Side-chain swaps in a nanobody designed against a glutathione S-transferase N-terminal domain-containing protein

The starting design was a 115-residue nanobody (VHH) modelled against a mostly helical face of a glutathione S-transferase N-terminal domain-containing protein from Candidatus Paracaedibacteraceae. All structures and binding effects described here were computed, and none was measured.

Target sequence: MKKFILGAFALSMISACDARRNQPLPQDTVVNSDKKEAEVVIYTSDLCSWCTSAKDILNEQKIAYREINVRGNKKLIDEMEAKTGKRTVPQIVINGEHIGSYLSLASESMSGDLDKRLGRDKKEA

Starting design: QVQLVESGGGLVQAGGSLRLSCAASGFTSSIKAMAWYRQAPGKEREWVAAIFNIGGYIKYADSVKGRFTISRDNAKNTVYLQMNSLKPEDTAVYYCYVKSRVDYWGQGTQVTVSA

Residues are numbered sequentially along each chain, without an antibody numbering scheme. The binder's F52, in CDR2, lay across target L103, A106, S107 and M110. In the same loop, I54 rested on target W50 and Y57 on target L103. Framework residue W47 covered target M110 and S111, while CDR3 placed Y97 against target M110 and K99 in a salt bridge with target E60. Every swap was made in the binder, and each design was compared with its parent, the best design up to that point.

After F52K, predicted binding was weaker. The phenylalanine had covered a largely nonpolar patch running from target L103 to M110, and with lysine the binder could not be placed reliably. A flexible, charged chain was probably a poor substitute for the ring. The starting design remained the parent.

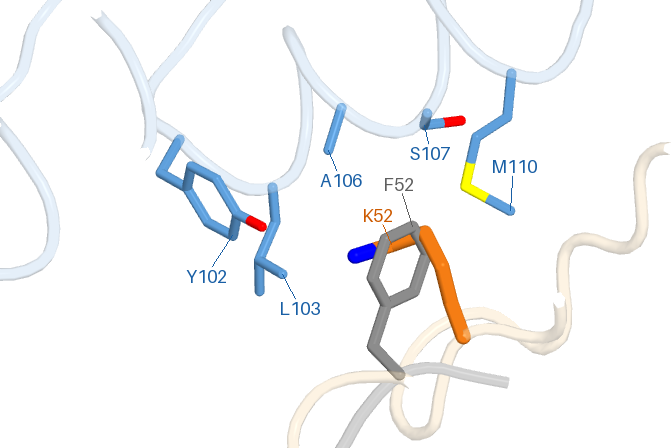
F52K near target Y102, L103, A106, S107 and M110, with the old side chain gray, the new one orange and target residues blue. Dashes in these pictures mark polar contacts in a single prediction; a bond that most other predictions lack is treated as absent in the text.

The swap D103S was made in CDR3, and the computed outcome was a large improvement. The aspartate had held no lasting contact, whereas the serine hydrogen-bonded to target E60, with a backbone bond contributing as well. Binder K32 also gained a hydrogen bond to target S53. Replacing a negative charge with a small hydroxyl donor plausibly suited the neighboring glutamate. This design became the parent.

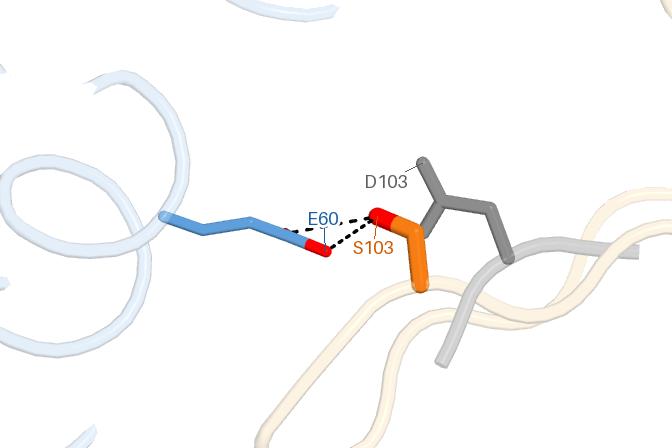
D103S beside target E60.

Placed in the parent, F52S/I54G/Y97W appeared highly unfavorable to predicted binding. No dependable pose remained. The swaps removed the ring over the nonpolar patch, took away the side chain lying on target W50 and Y102, and enlarged the one against target M110. Lost packing was a likely cause, but no single swap could be blamed.

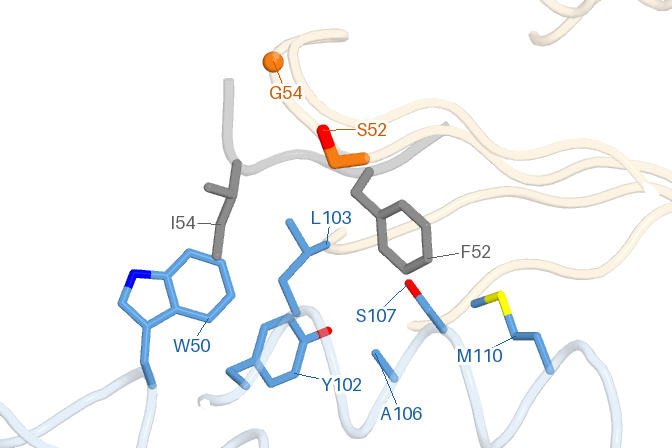
F52S and I54G laid onto the earlier design's pose, with target W50, Y102, L103, A106, S107 and M110.

Against the parent, F52G lost heavily on predicted affinity. Glycine left no side chain to cover target L103, A106, S107 and M110, and the binder's placement became uncertain. Since no charge was introduced, losing the ring seemed sufficient to do harm, although added backbone flexibility may have contributed.

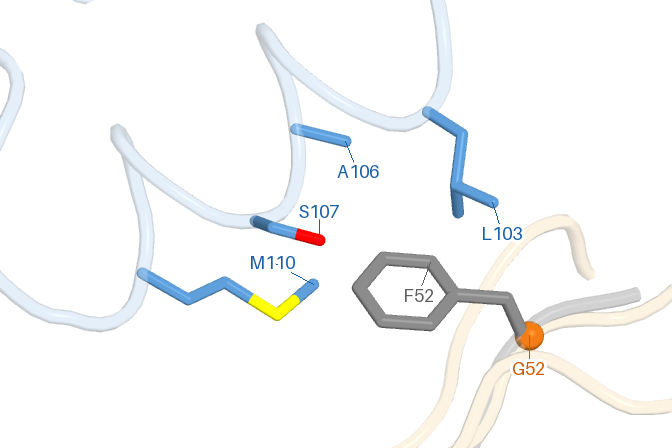
F52G laid onto the earlier design's pose, with target L103, A106, S107 and M110.

The combination I54L/Y97L/V102L could be called roughly neutral for modelled binding. Binder L54 kept target W50 but traded Y102 for L103, and L97 only grazed target M110. Meanwhile, binder L102 leaned on target E60 more fully than valine had, and binder A35 met target M110. Small gains and losses may have cancelled, and the parent was retained.

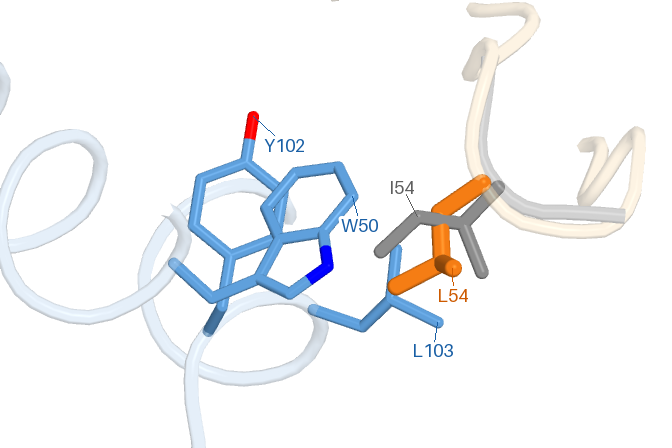
I54L with target W50, Y102 and L103, the old binder laid onto the new pose.

Following Y57L/K59T/S103Y, binding was predicted to be much weaker. In the parent, binder Y57 had lain on target L103, K59 had brushed target S107, and S103 had bonded to target E60. The variant gave no trustworthy pose, so the effects of the swaps could not be traced through new contacts.

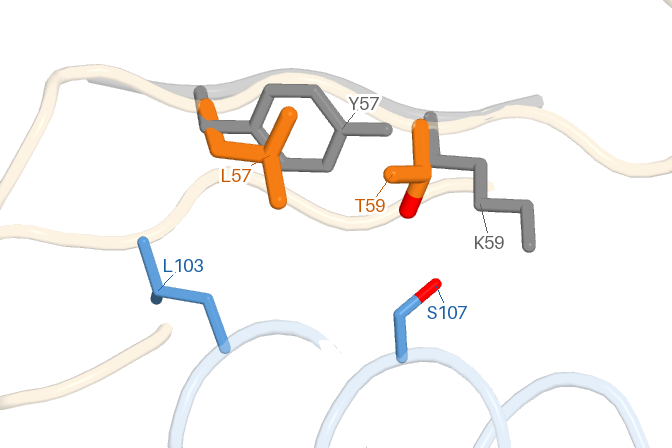
Y57L and K59T near target L103 and S107.

The swaps F52A/Y97K/R101N were introduced together, and the computed result was a steep decline. The model settled on no clear arrangement. Binder R101 had only skimmed target D56, but F52 and Y97 had both pressed on target M110. Replacing these rings with a methyl group and a charged chain probably left the methionine poorly covered.

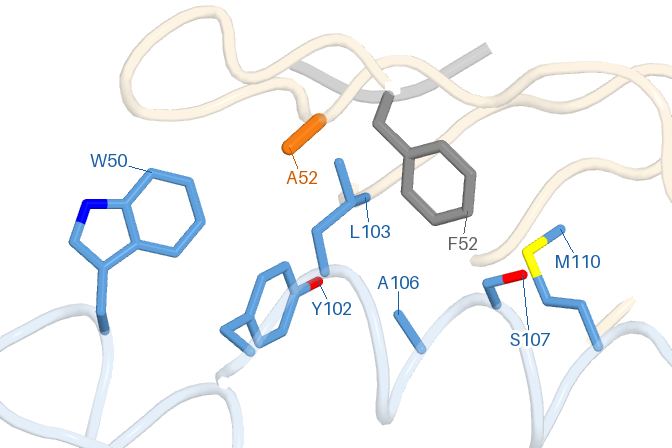
F52A with target W50, Y102, L103, A106, S107 and M110.

On its own in the parent, S103Y seemed strongly unfavorable to modelled binding. The tyrosine made no persistent target contact, so the serine's bonds to target E60 disappeared, as did a hydrogen bond from binder Y37 to the backbone of target M110. Tyrosine also carries a hydroxyl, but presumably held it too far from the backbone to serve. This swap alone could have accounted for the decline of Y57L/K59T/S103Y.

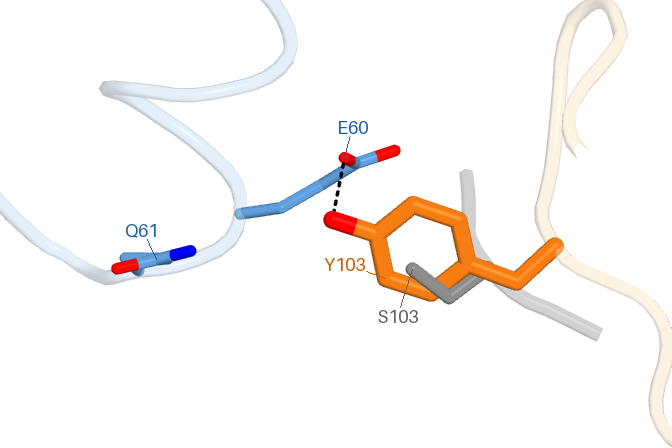
S103Y near target E60 and Q61.

Compared with the parent, K99Q won on predicted affinity. The lysine had packed on target I57 and formed a salt bridge with E60, whereas the glutamine touched both only lightly. Elsewhere, binder R101 gained a salt bridge with target D56, and binder A50 came against target M110. The benefit may therefore have come from the surrounding interface settling differently. This design became the parent, carrying K99Q/D103S.

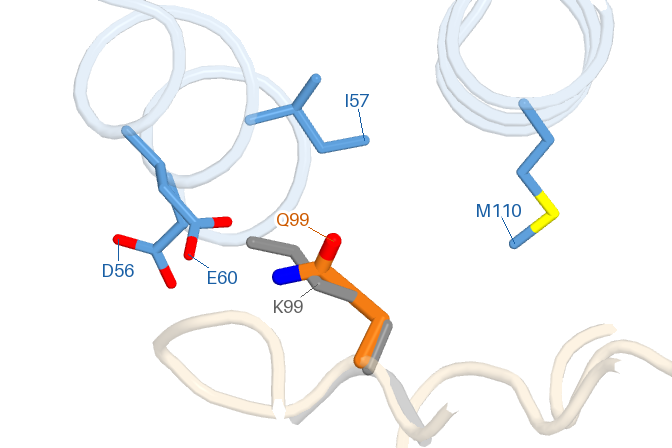
K99Q with target D56, I57, E60 and M110.

The CDR1 swap A33F counted as a major loss for computed binding. The alanine had scarcely reached target Y102 and M110, while the phenylalanine packed on both and on A106, and the pose shifted. Binder K32 found target S49 and Y102, and Q99 bonded to the backbone of target S53. However, binder Y37 and Y97 left target M110, and I54 left target Y102. The ring appeared to win its contacts by displacing better ones.

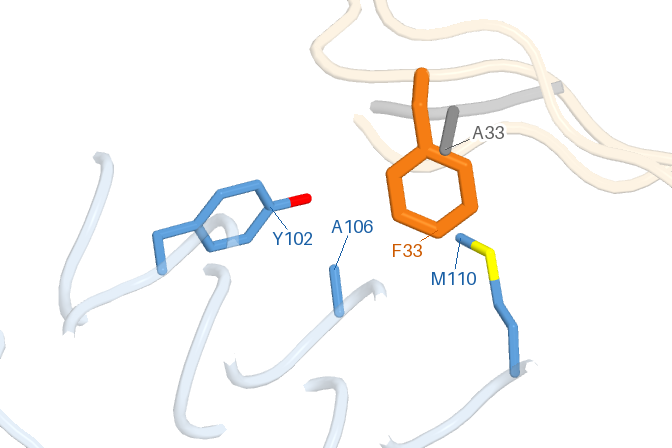
A33F with target Y102, A106 and M110.

With the reversion S103D, predicted binding was far weaker. The serine's hydrogen bonds gave way to a carboxylate close to that of target E60. Binder A50 also lost target M110, although Q99 gained a hydrogen bond to target Y102. The result supported charge repulsion as a weakness of the starting design, and the serine stayed.

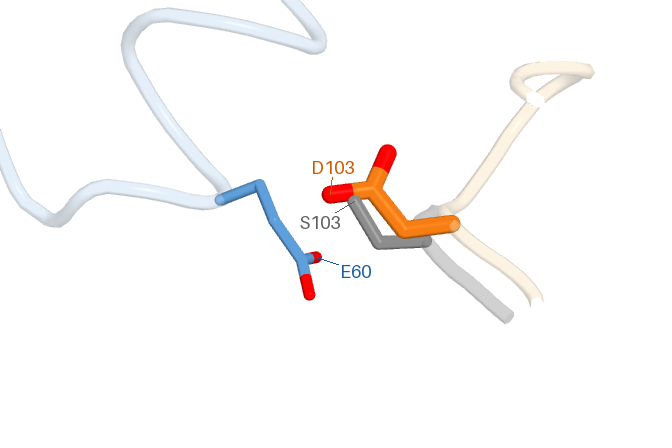
S103D beside target E60.

The swap Y57R was made in CDR2, and computed binding showed essentially no change. Arginine lay on target L103 as tyrosine had, probably through the nonpolar part of its chain. This contact did not seem to require an aromatic ring. The parent was kept.

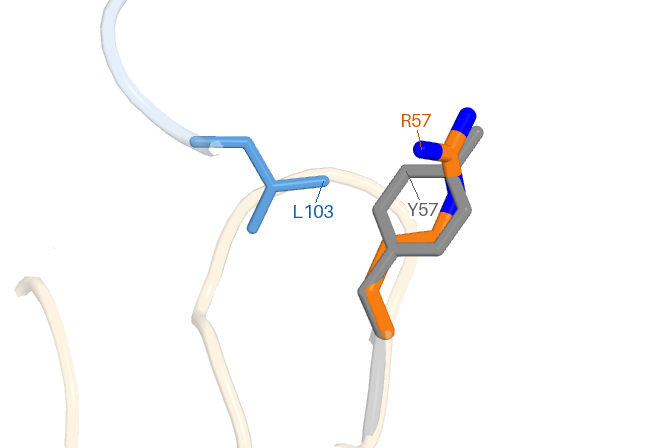
Y57R beside target L103.

In the parent, N53T/I54Q/V102G appeared largely inconsequential for predicted binding. Binder position 53 had no steady contact before or after, Q54 kept target W50 but not Y102, and G102 exchanged valine's packing on target E60 for a backbone hydrogen bond to D56. The pose shifted, bringing binder K32 onto target S49 and Y102 and binder A35 onto target M110. Binder K32 lost its bond to target S53, and Y37 left target M110. These exchanges seemed to balance, and the swaps were not kept.

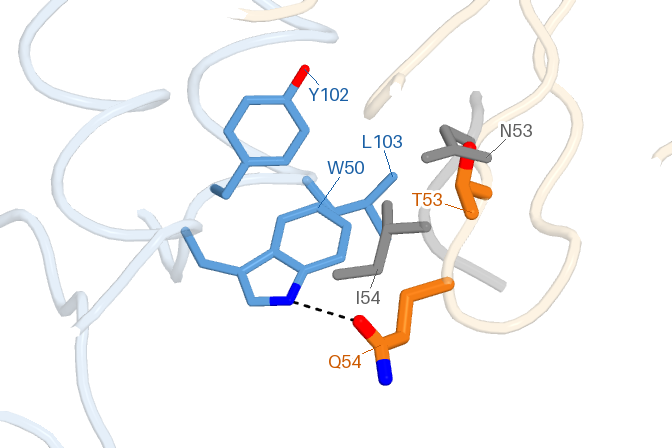
I54Q and N53T with target W50, Y102 and L103.

Against the parent, K32N/N53T/Y57S came out ahead on predicted affinity. Like the lysine, binder N32 packed on target W50 and hydrogen-bonded to target S53. Binder T53 remained without a stable contact, S57 still met target L103, and I54 now reached that leucine too. Shorter side chains may have let the loops sit closer, but the contacts explained little and no swap could be credited individually. All three were carried into the new parent.

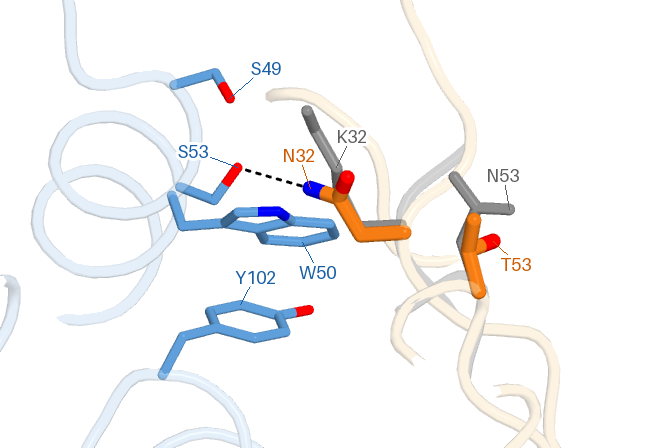
K32N and N53T with target S49, W50, S53 and Y102.

The swap R101H could be described as about neutral for modelled binding. The arginine had packed on target D56 and formed a salt bridge with it, while the histidine made only glancing contact. The bridge apparently contributed little net benefit, as is common for charge pairs that compete with water. The parent kept its arginine.

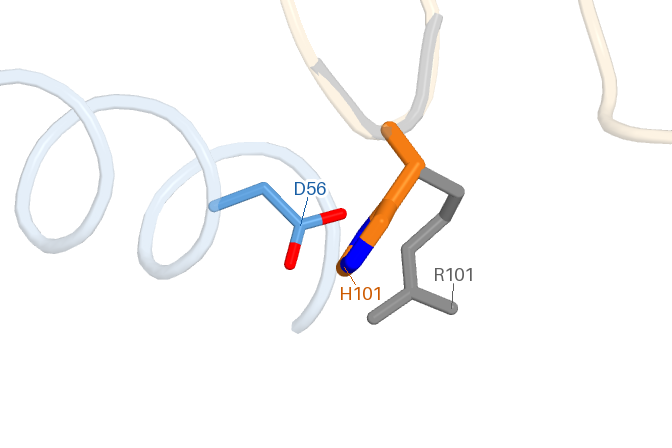
R101H beside target D56.

After F52V, binding was predicted to be much weaker. Valine kept target L103 and touched W50 and Y102, but no longer covered A106, S107 or M110. Binder I54 lost target Y102 and L103, although Y37 gained a hydrogen bond to the backbone of target M110. Together with the lysine and glycine results, this suggested that the site needed the reach and flat face of a ring as well as nonpolar character.

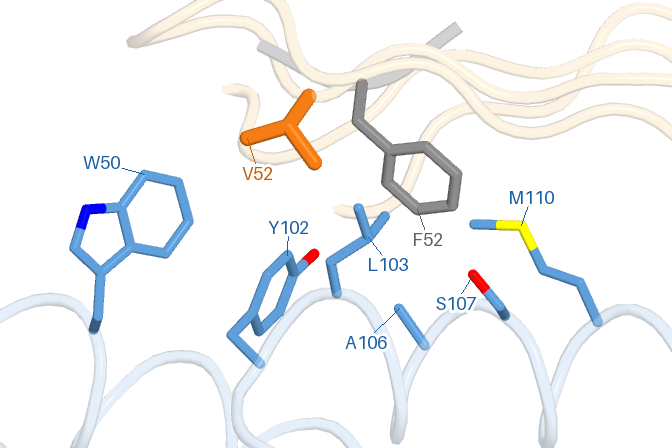
F52V with target W50, Y102, L103, A106, S107 and M110.

The swaps A50W/K59L/Q99W were made together, and the computed outcome was a sharp decline. No convincing pose emerged. In the parent, binder A50 had sat against target M110, K59 against target L103 and S107, and Q99 against target I57 while hydrogen-bonding to Y102. The tryptophans may have crowded these sites, although neither was tested alone.

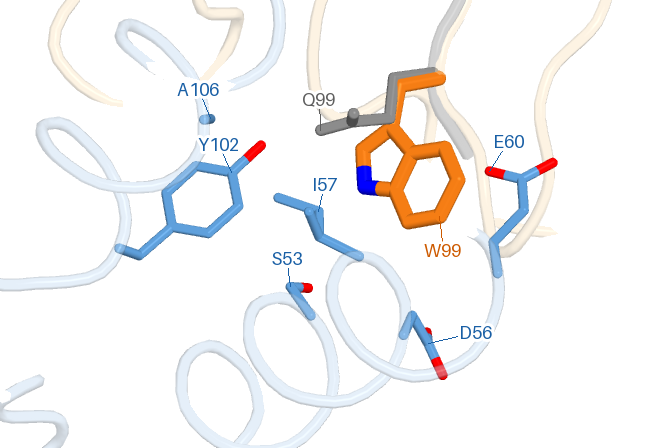
Q99W laid onto the earlier design's pose, with target S53, D56, I57, E60, Y102 and A106.

Placed in the parent, Q99I/R101P/S103D seemed very unfavorable to predicted binding. The binder's position was left unresolved. The swaps removed the side chains that had bonded to target Y102, D56 and E60, and proline would also have constrained CDR3. Because S103D had been damaging alone, the result said little about the other two.

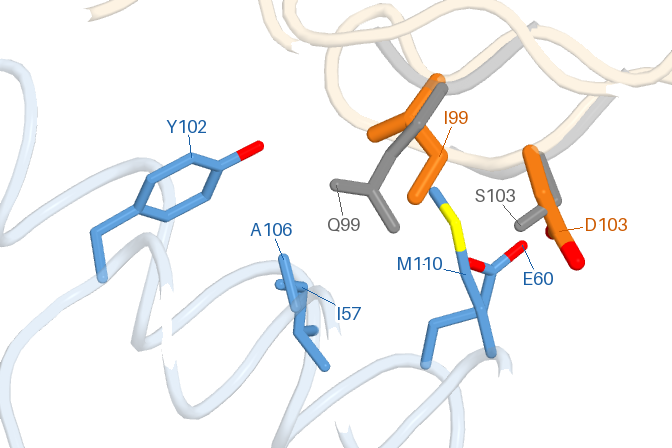
Q99I and S103D laid onto the earlier design's pose, with target I57, E60, Y102, A106 and M110.

Relative to the parent, N32A/Y97N/S103T lost by a wide margin on predicted affinity. No reliable pose was obtained. Alanine could not reproduce the asparagine's bond to target S53, asparagine offered less nonpolar surface to target M110, and threonine added a methyl group beside the hydroxyl facing target E60. Any of these might have mattered, and the parent was retained.

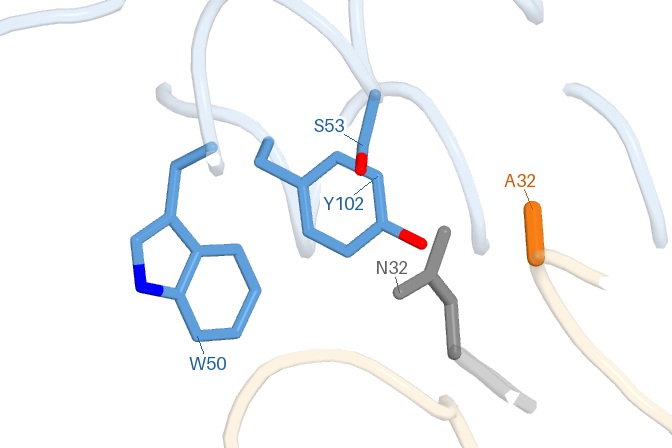
N32A with target W50, S53 and Y102.

The best design overall carried K32N/N53T/Y57S/K99Q/D103S. It was predicted to bind far better than the starting design, and its interface was modelled with confidence.

Final design: QVQLVESGGGLVQAGGSLRLSCAASGFTSSINAMAWYRQAPGKEREWVAAIFTIGGSIKYADSVKGRFTISRDNAKNTVYLQMNSLKPEDTAVYYCYVQSRVSYWGQGTQVTVSA

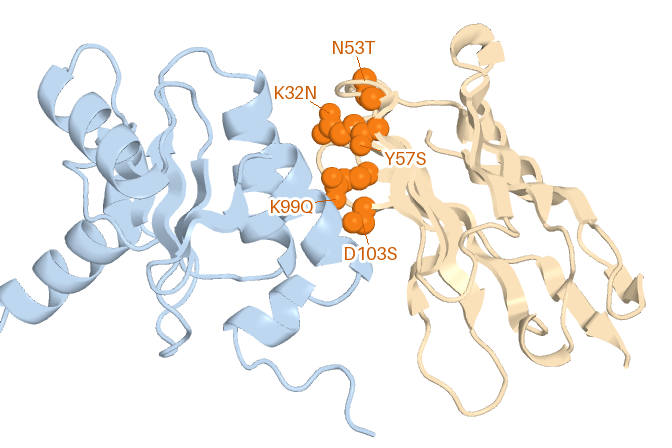
The whole final complex, with the target pale blue, the binder pale orange and side chains that differ from the start shown as orange spheres.

Taken together, the predictions favored a binder that covered the target's nonpolar patch and met the nearby acidic edge with small, neutral polar groups. Phenylalanine at binder position 52 spanned target L103, A106, S107 and M110, and every design that replaced it fared worse. Binder Y37, W47, A50 and Y97 completed the cover of target M110, while I54 lay on target W50, Y102 and L103. At the acidic edge, serine was favored at binder position 103 for hydrogen bonding to target E60, and glutamine was preferred to lysine at position 99. Asparagine at binder position 32 bonded to target S53, though its advantage was seen only alongside T53 and S57. Binder positions 57 and 101 tolerated different chemistry, as did 54 and 102 within combined swaps. The predictions argued against losing the ring at binder position 52, placing an acid or a bulky ring at 103, and putting a large side chain at 33, even one that made new contacts.